The target is an NADPH-dependent oxidoreductase from Bacteroidota, a member of a broad group of enzymes that draw electrons from NADPH. The sequence used here may be one domain of a longer protein.

Target sequence: MRIIAFAGSSSKNSINKKLAIYTASLFKKADVEILDLNDYELPLFSVDKEAELGKPELAKKFLEKLASADILVLSLAEHNAGLTAAFKNIYDWASRQDKVVFQEKPMLLTATSPGRGGGRNAIEAAKISLPKYGGNIKETFFLPSFNENFDIEKGQISNEEFDNQLREIVANFSI

The site is built mostly from loops. One stretch runs from S9 to S14 and leads into a helix at I15. A second, A77 to N80, carries an acidic residue (E78) and a histidine (H79). A third begins at S113 and P114 and continues through G115, R116, G117 and G118, so it offers exposed backbone, one positive charge and very few side chains. S145 and N147 lie at the edge. A binder therefore meets a surface rich in backbone polar groups, with a proline as one of its few greasy patches.

The binder is a 63-residue minibinder with three helices. Each mutation below is tried on the reference, meaning the best design so far, and is kept only if the new design is predicted to do better. Every pose and verdict here is a structure prediction model's opinion of the interface; none of it was measured in a lab.

Starting binder: MSNISDEELEEILDRQDIPNEDLRDYGRQYMRKVYSEDASLGTDYETMLRVYEEAREIYWQQP

Structure prediction before any mutation:
């Protein structure tokens, strides 16, 4: 079973990347590959840039990674009540090559933030838009107050209630 | 116990006109932790503002 996991963020210290890595590690008998959106950096999408660049190779490679998955683990960062510019940009470029960006792959959609919001607004935006582009969202999970509820040194959720919730979601995840 | 009162904490956050509720909540958490760990830290406006600005800078490096 192949898992492609990444954060919807380009932050070097992304807490959503840490959550994505931990979440993916809970799947048994899985071959996990972690993506980093910094490896897929493209100029800001516009119709003029599309006319200039056509179908950029980095967007093609991103699509190929998503297509290789049996399960997608995506942890969304929230910038200003929405998706990050980094995620939206690669997603926009990818959609120009293949409208079915997420390939109907079973998706576990998580989010975390430093505050109590836990990335909820980014998740709600994604629940509206991703299904239109091949996002098959099976489960969602929120981790509020990341610095209180995640042990960075151990790379794991430190709050027992949140950890049990995520483990249950993963254990029951449609294989 | 912390050197900063809940009233002082909310007052400094209110003065910043923070539209991002998640940032405001993180700022509260960060400042409570910092003041609980350093009893010598002042509660004058300039010191509290500096501590909040540290929280804001860290916040935007994380998501």
């Amino acid at each position: 079973m192949r898992i492609i996991a990444f954060a919807g963020s380009s932050s070097k210290n992304s807490i959503n990347k840490k959550l994505a890595i931990y979440t993916a590690s809970l799947f048994k008998k899985a071959d996990v590959e972690i993506l980093d959106l910094n490896d897929y950096e493209l100029p800001l999408f516009s119709v003029d840039k599309e006319a200039e660049l056509g179908k950029p190779e980095l967007a093609k490679k991103f699509l190929e990674k998503l297509a290789s998955a049996d399960i997608l683990v995506l942890s969304l960062a929230e910038h200003n009540a929405g998706l990050t510019a980094a995620f939206k940009n690669i997603y926009d470029w990818a959609s120009r090559q293949d409208k079915v960006v997420f390939q109907e792959k079973p998706m576990l959609l998580t989010a975390t933030s430093p505050g109590r919001g836990g990335g909820r607004n980014a998740i709600e935006a994604a629940k509206i838009s991703l299904p239109k582009y091949g996002g098959n969202i099976k489960e969602t999970f929120f981790l509020p107050s990341f610095n209180e509820n995640f042990d960075i040194e151990k790379g794991q959720i430190s709050n027992e209630e949140f950890d049990n919730q995520l483990r249950e979601i993963v254990a029951n995840f449609s294989i | 116990m912390s050197n900063i009162s809940d009233e002082e904490l909310e007052e400094i956050l209110d003065r910043q006109d923070i539209p991002n509720e998640d940032l405001r909540d993180y700022g509260r958490q960060y400042m409570r932790k910092v003041y609980s760990e350093d009893a010598s830290l002042g509660t004058d406006y300039e010191t509290m503002l500096r501590v909040y600005e540290e929280a804001r800078e860290i916040y935007w490096q994380q998501p």

### Design 1: D22L/Q29V/W60S

The reference is the starting binder, and the model cannot place it on the target with any confidence, so there are no trustworthy contacts to list for the old residues. D22 and Q29 sit on helix 2, and W60 sits near the end of helix 3. The mutations put greasy leucine and valine in place of a charged and a polar residue, and small serine in place of a large aromatic.

Scoring D22L/Q29V/W60S suggests poorer binding to the target. The new design has no reliable pose either, so the contacts cannot say which of the three changes matters. The reference stays as it is.

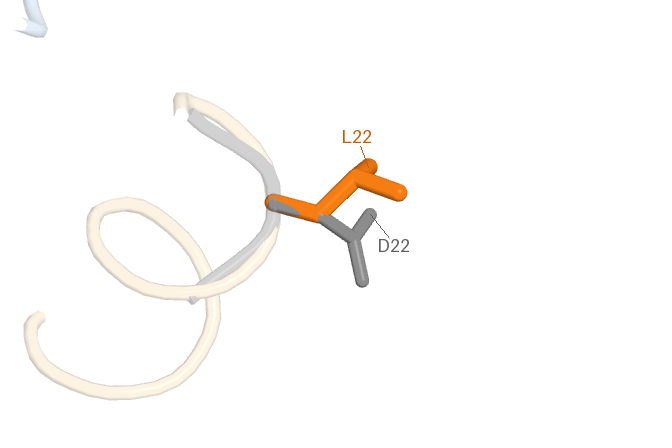
Close-up of D22L, with the old side chain gray, the new one orange and the target's residues blue; no target residue is close enough to be drawn. Only one of the repeated predictions is pictured each time, with dashes for its possible hydrogen bonds; the text goes by what most predictions agree on, which may be fewer bonds.

### Design 2: D22Y/D25S/Y26T

All three positions are on helix 2 of the binder. The mutations remove two negative charges, at D22 and D25, and move the aromatic ring from position 26 to position 22. The reference still lacks a dependable pose, so what the old residues touch is unknown.

D22Y/D25S/Y26T: a worse binder, by prediction. The model remains unsure where the binder sits, and the three changes cannot be separated. The reference is unchanged.

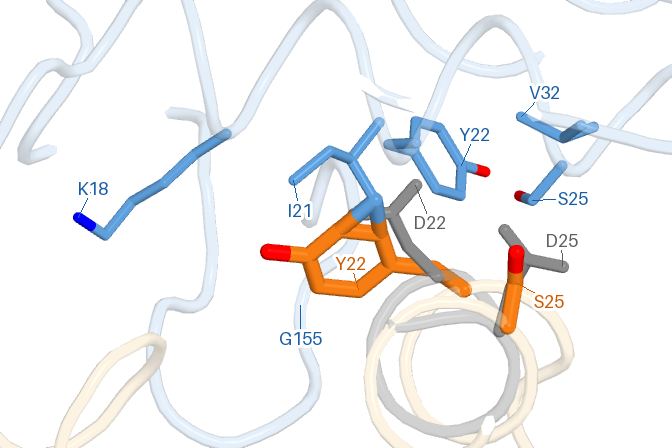
Close-up of D22Y and D25S, with target residues K18, I21, Y22, S25, V32 and G155 drawn.

### Design 3: E53R

E53 is on helix 3 of the binder. The mutation swaps a negative side chain for a longer, positive one. As before, the reference offers no reliable contacts at this position.

E53R probably impairs binding, according to the model. No trustworthy contact appears after the change, so the predicted interface gives no explanation. E53 stays in the reference.

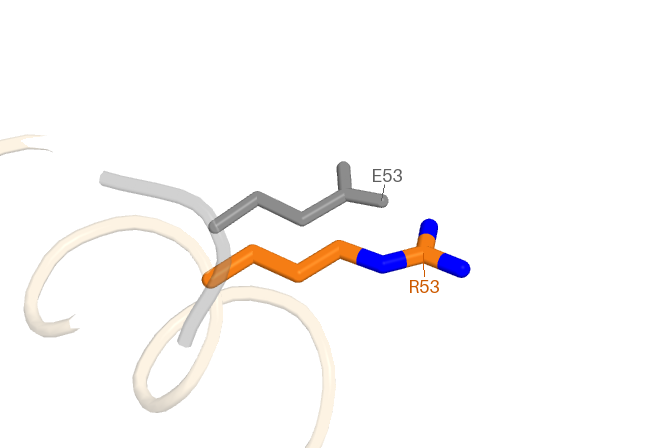
Close-up of E53R; no target residue is close enough to be drawn.

### Design 4: D25N/Y26E/Q29D

These mutations return to helix 2. D25 loses its charge but keeps nearly the same shape, while Y26 and Q29 both become acidic. The old residues still have no contacts that can be read with confidence.

The predicted effect of D25N/Y26E/Q29D on binding is detrimental. The new pose is as uncertain as the old one, so no single mutation can be blamed. The reference carries on unaltered.

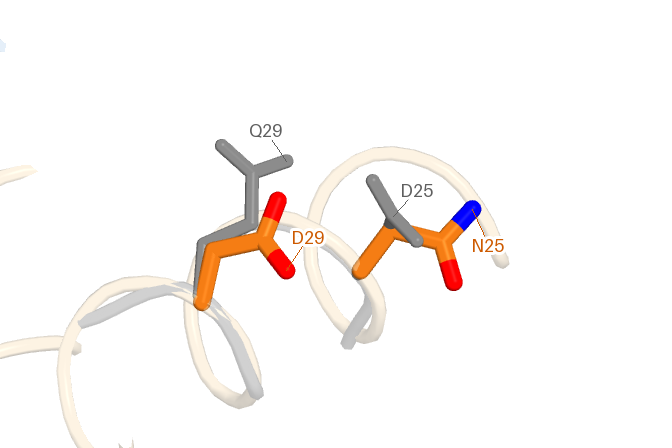
Close-up of D25N and Q29D; no target residue is close enough to be drawn.

### Design 5: Q29M/M31A/P63V

Q29 and M31 are on helix 2, and P63 is the binder's last residue, in the loop after helix 3. The mutations trade a polar side chain for a greasy one, shorten a methionine to alanine, and replace a proline with valine. The reference still has no dependable pose.

Scoring Q29M/M31A/P63V suggests far better binding to the target. The model now places the binder with confidence. V63 forms backbone hydrogen bonds to the target's S9 and H79, and its side chain rests against H79 and P114. M29 makes only slight contact with P114, G115, S145 and E148, and A31 has no steady contact. One possible reason is that valine has the backbone N–H that proline lacks, but the three mutations arrive together and the credit cannot be assigned. All three are carried forward into the new reference.

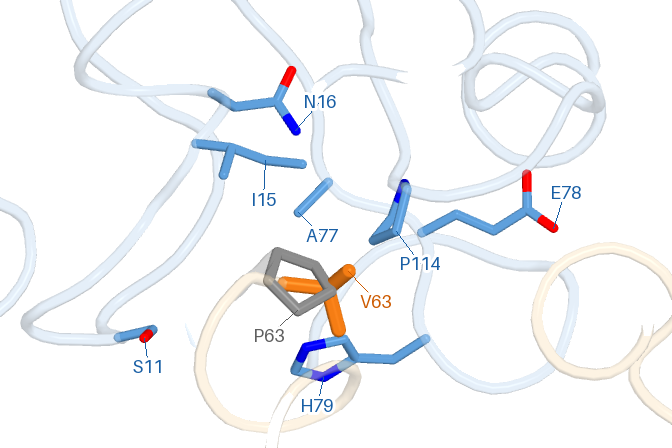
Close-up of P63V, with target residues S11, I15, N16, A77, E78, H79 and P114 drawn.

### Design 6: D25F/Q61Y/Q62S

With a confident pose, the old residues can be described. D25, on helix 2, lies against the target's G115 and R116, forms a salt bridge with R116 and hydrogen-bonds to that residue's backbone. Near the end of helix 3, Q61 makes a backbone hydrogen bond to S11. Q62 pairs backbone to backbone with I15, touches I15 and P114, and hydrogen-bonds to N147.

D25F/Q61Y/Q62S: a far worse binder, by prediction. The confident pose disappears. Phenylalanine has no charge to offer R116, which may contribute, but the design does not separate that loss from the changes on helix 3. The reference keeps all three old residues.

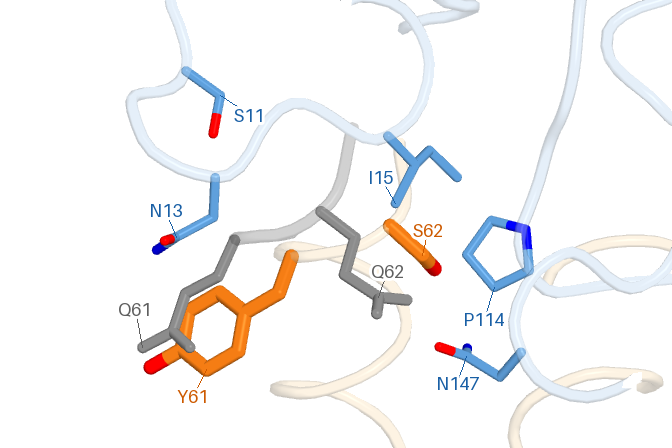
Close-up of Q61Y and Q62S, with target residues S11, N13, I15, P114 and N147 drawn.

### Design 7: M48L

M48 is on helix 3 and has no steady contact with the target. Leucine is also greasy and similar in size, so the mutation is a mild one at a position away from the interface.

M48L probably makes no difference to binding, in the model's view. L48 does not reach the target either. Elsewhere, the binder's R28 no longer sits near the target's R116, a pairing of two positive charges, yet this brings no predicted gain. The quiet result fits a conservative swap outside the contact surface. M48 stays.

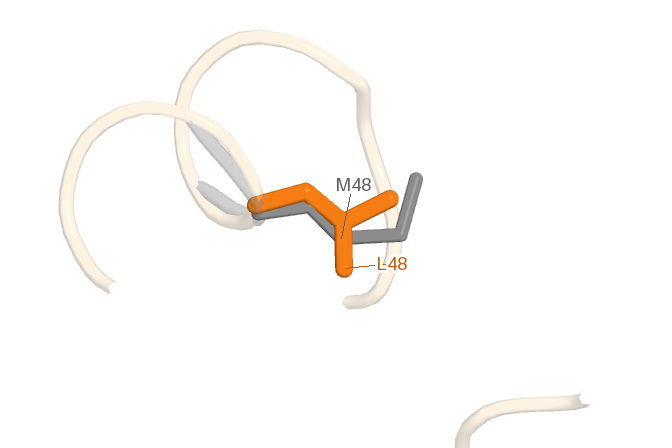
Close-up of M48L; no target residue is close enough to be drawn.

### Design 8: D25N/Y26M/Y59F

D25 holds R116 through its salt bridge and its hydrogen bond to the backbone. Y26, next to it on helix 2, and Y59, on helix 3, both lie against the target's P114. The mutations neutralize D25, replace one tyrosine with a flexible greasy chain, and strip only the hydroxyl from the other.

The predicted effect of D25N/Y26M/Y59F on binding is strongly detrimental, and the model loses its confident pose. Asparagine cannot form a salt bridge, which may be part of the reason, though both partners of P114 change at the same time. The reference is retained.

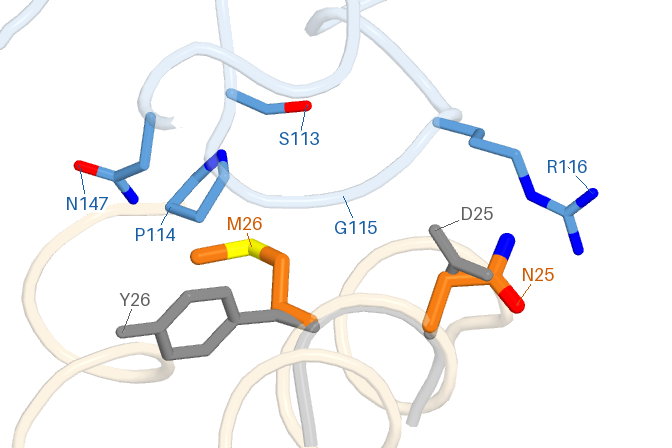
Close-up of D25N and Y26M, with target residues S113, P114, G115, R116 and N147 drawn.

### Design 9: D22A/Y26L/V63M

D22 is a busy residue in the reference. Its side chain hydrogen-bonds to the target's S113 and to the backbone of G115, R116 and G117, and it also lies against G115. Y26 covers P114. V63 makes backbone hydrogen bonds to S9 and H79 while touching H79 and P114. The mutations make all three side chains nonpolar.

Scoring D22A/Y26L/V63M suggests far poorer binding to the target. No confident pose survives. Alanine cannot make the hydrogen bonds of D22's side chain, a likely contributor, but the share of each mutation remains unknown. None is kept.

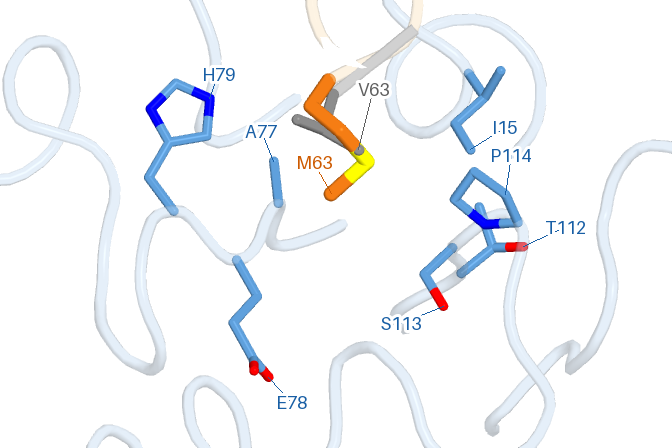
Close-up of V63M, with target residues I15, A77, E78, H79, T112, S113 and P114 drawn.

### Design 10: I12F

I12 is on helix 1 of the binder and has no steady contact with the target. The mutation replaces a branched greasy side chain with a larger, aromatic one.

I12F: a better binder, by prediction. F12 does not touch the target steadily either, so the contacts do not explain the gain. An indirect effect through the binder's own fold is possible, but nothing here shows it. I12F joins the reference, alongside Q29M, M31A and P63V.

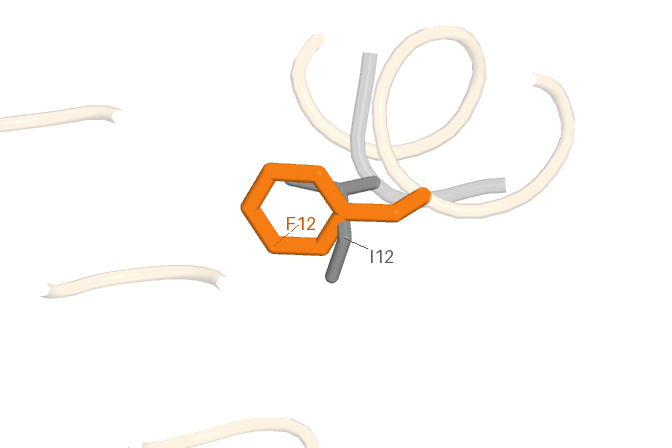
Close-up of I12F; no target residue is close enough to be drawn.

### Design 11: D22N

This mutation tests D22 by itself. The aspartate still bonds to S113 and to the backbone of G115, R116 and G117. Asparagine is almost the same size and still polar, but it carries no charge.

D22N probably impairs binding, and by a large margin. The pose holds, and N22 keeps its hydrogen bonds to S113 and to the backbone of G117 while touching S113 and G115. The bonds to the backbone of G115 and R116 are gone. Their loss, along with that of the negative charge, is a reasonable explanation. D22 remains.

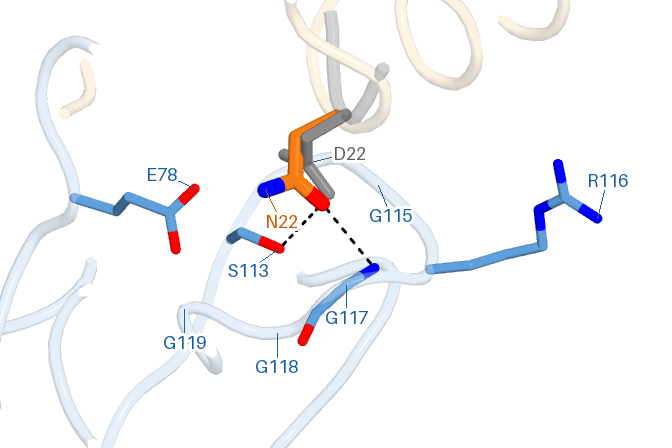
Close-up of D22N, with target residues E78, S113, G115, R116, G117, G118 and G119 drawn.

### Design 12: M1G/I4L/Q62M

M1 and I4 lie in the loop at the start of the binder, without steady target contact. Q62, on helix 3, pairs backbone to backbone with I15, touches it, and hydrogen-bonds to N147. Methionine is about as long as glutamine but cannot replace that polar bond.

The predicted effect of M1G/I4L/Q62M on binding is neutral. M62 keeps the backbone pairing with I15 and rests against I15 and P114, while the bond to N147 is lost. The new greasy contact may offset the lost polar one. With no gain to keep, the reference stands.

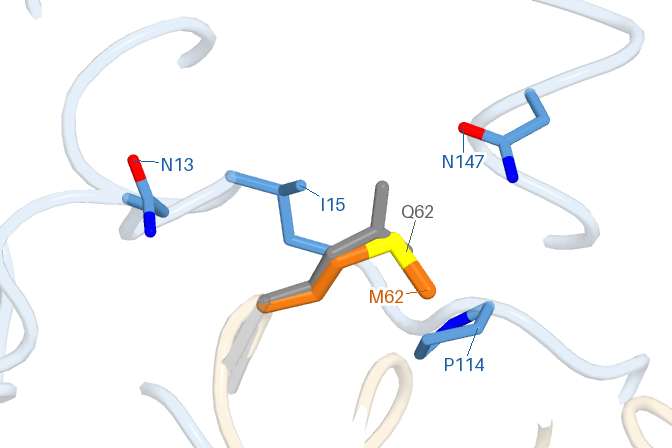
Close-up of Q62M, with target residues N13, I15, P114 and N147 drawn.

### Design 13: Y26I

Y26 sits one helical turn beyond D22 and lies against the target's P114. Isoleucine is also greasy, but it is smaller and has no aromatic ring.

Scoring Y26I suggests far poorer binding to the target. I26 still touches P114, but nearby D22 loses its hydrogen bond to the backbone of G115. The missing ring may leave a poorer fit against the proline. Y26 stays in the reference.

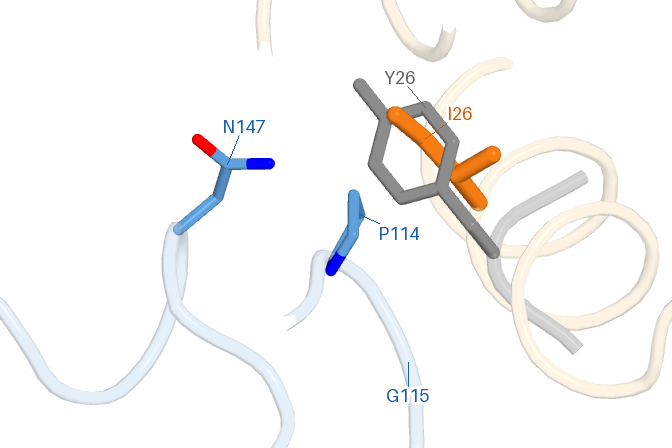
Close-up of Y26I, with target residues P114, G115 and N147 drawn.

### Design 14: D22Q/M29T/V63Y

D22 has its set of hydrogen bonds around S113 to G117. M29 only grazes P114, G115 and S145. V63 combines its backbone bonds to S9 and H79 with side-chain contact to H79 and P114. The mutations give D22 a longer, uncharged side chain, make position 29 small and polar, and put a bulky aromatic at the binder's end.

D22Q/M29T/V63Y: a far worse binder, by prediction. The model no longer finds a confident pose. Glutamine lacks the negative charge of D22, a plausible factor, but the other two changes could also contribute. The reference is unchanged.

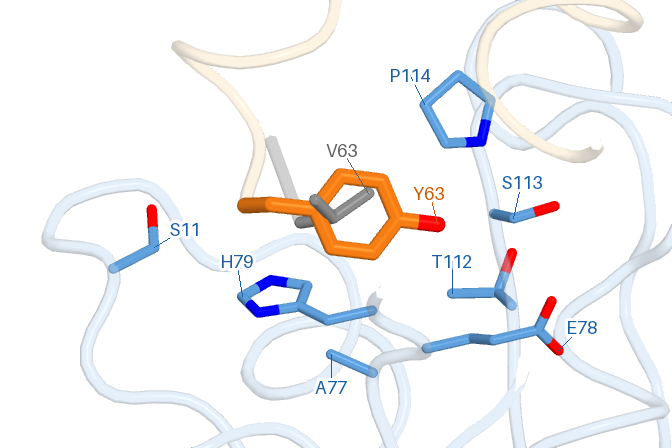
Close-up of V63Y, with target residues S11, A77, E78, H79, T112, S113 and P114 drawn.

### Design 15: D22E

Here D22 changes alone again. Glutamate keeps the negative charge and the same chemical group, but is one carbon longer than the aspartate that bonds to S113 and to the backbone of G115, R116 and G117.

D22E probably impairs binding, again by a large margin. E22 keeps bonds to S113 and to the backbone of G115 and G117, and adds one to G118, but loses the one to R116. It also comes near the target's E78, another negative charge. That repulsion may outweigh the new bond, and outweigh a fresh contact between the binder's W60 and the target's N80. D22 is retained.

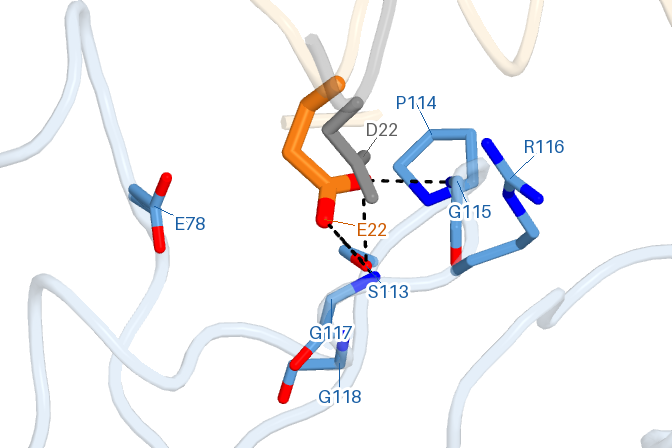
Close-up of D22E, with target residues E78, S113, P114, G115, R116, G117 and G118 drawn.

### Design 16: Y59L

Y59, on helix 3, lies against the target's P114, as Y26 does from helix 2. Leucine keeps a greasy side chain but gives up both the ring and the hydroxyl.

The predicted effect of Y59L on binding is strongly detrimental. This single change is enough to cost the model its confident pose. Losing the tyrosine's broad surface against P114 is a likely reason, although the design cannot say whether the ring or the hydroxyl matters more. Y59 stays.

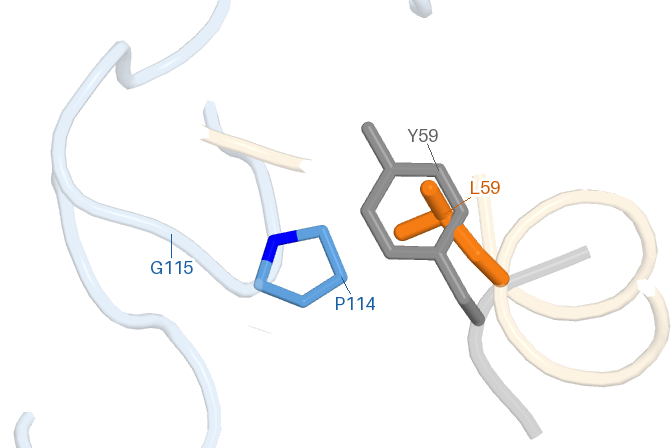
Close-up of Y59L, with target residues P114 and G115 drawn.

### Design 17: Y26H/M29Y/Q61M

Y26 covers P114, M29 makes slight contact with P114, G115 and S145, and Q61 reaches S11 through its backbone. The mutations put a smaller aromatic at 26, a larger one at 29, and a greasy side chain at 61.

Scoring Y26H/M29Y/Q61M suggests unchanged binding to the target. H26 still lies against P114, Y29 now touches N147 and E148, and M61 keeps the backbone bond to S11. Histidine retains an aromatic ring, which may be why position 26 tolerates it in this company. The reference is not replaced.

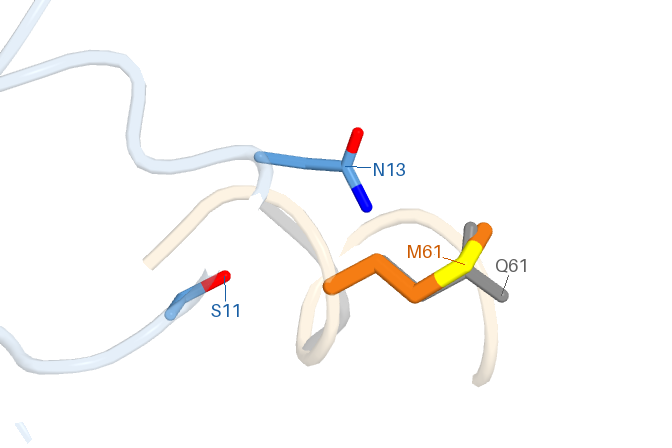
Close-up of Q61M, with target residues S11 and N13 drawn.

### Design 18: D22K/M29Y/Q61R

The same M29Y appears here with different partners. D22, with its bonds to S113 and to the backbone of G115, R116 and G117, becomes a long, positive lysine. Q61, which bonds to S11 through its backbone, becomes a positive arginine.

D22K/M29Y/Q61R: a far worse binder, by prediction, with no confident pose left. Reversing the charge at position 22 is a likely cause, since less drastic changes there also score badly, but Q61R may add to the harm. The reference remains as it was.

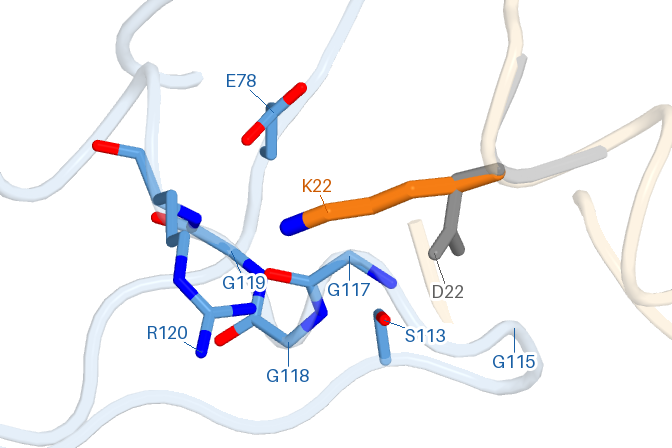
Close-up of D22K, with target residues E78, S113, G115, G117, G118, G119 and R120 drawn.

### What this target wants from a binder

The overall best is the reference set by I12F: the starting binder plus Q29M, M31A, P63V and I12F. It is predicted to bind far better than the start.

Final binder: MSNISDEELEEFLDRQDIPNEDLRDYGRMYARKVYSEDASLGTDYETMLRVYEEAREIYWQQV

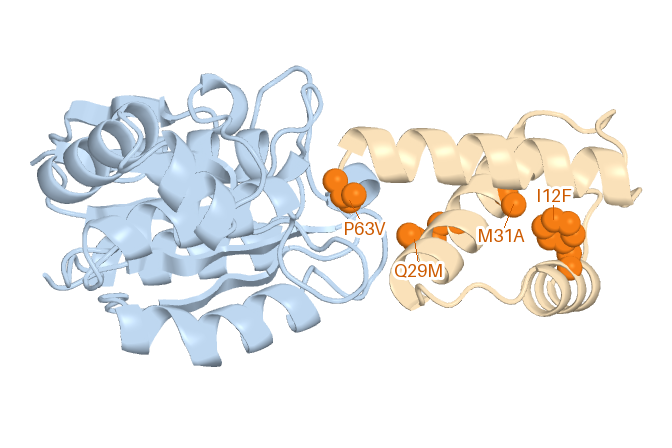
The whole final complex, with the target pale blue, the binder pale orange, and the side chains that differ from the start as orange spheres.

The predictions favor a short, negative side chain at position 22, facing S113 and the backbone of G115 to G117. Aspartate fits there. Removing the charge or lengthening the side chain is strongly disfavored, even when each is tested alone.

Position 25 also appears to want aspartate, to pair with R116. Every replacement scores worse, but always with other mutations alongside, so this lesson is less certain.

P114 wants broad aromatic cover from both sides. At position 59, tyrosine is favored and leucine is clearly poor; phenylalanine was tried only in company. At position 26, isoleucine alone does badly, while histidine is tolerated within a group, so an aromatic ring looks like the safer choice.

The end of helix 3 works largely through its backbone. Q61 and Q62 reach S11 and I15 that way, and methionine is tolerated at each, within groups. Q62's bond to N147 seems dispensable. V63 adds backbone bonds to S9 and H79, and a modest greasy side chain suits the spot. Proline is best avoided there, though its replacement came with two other changes. W60 lies against H79 in the final pose, but its only mutation came before there was a confident pose, so its value remains open.

Position 29 is more forgiving, accepting methionine and, in one setting, tyrosine. Finally, I12F is a reminder that a residue away from the interface can shift the prediction for reasons the contacts do not reveal.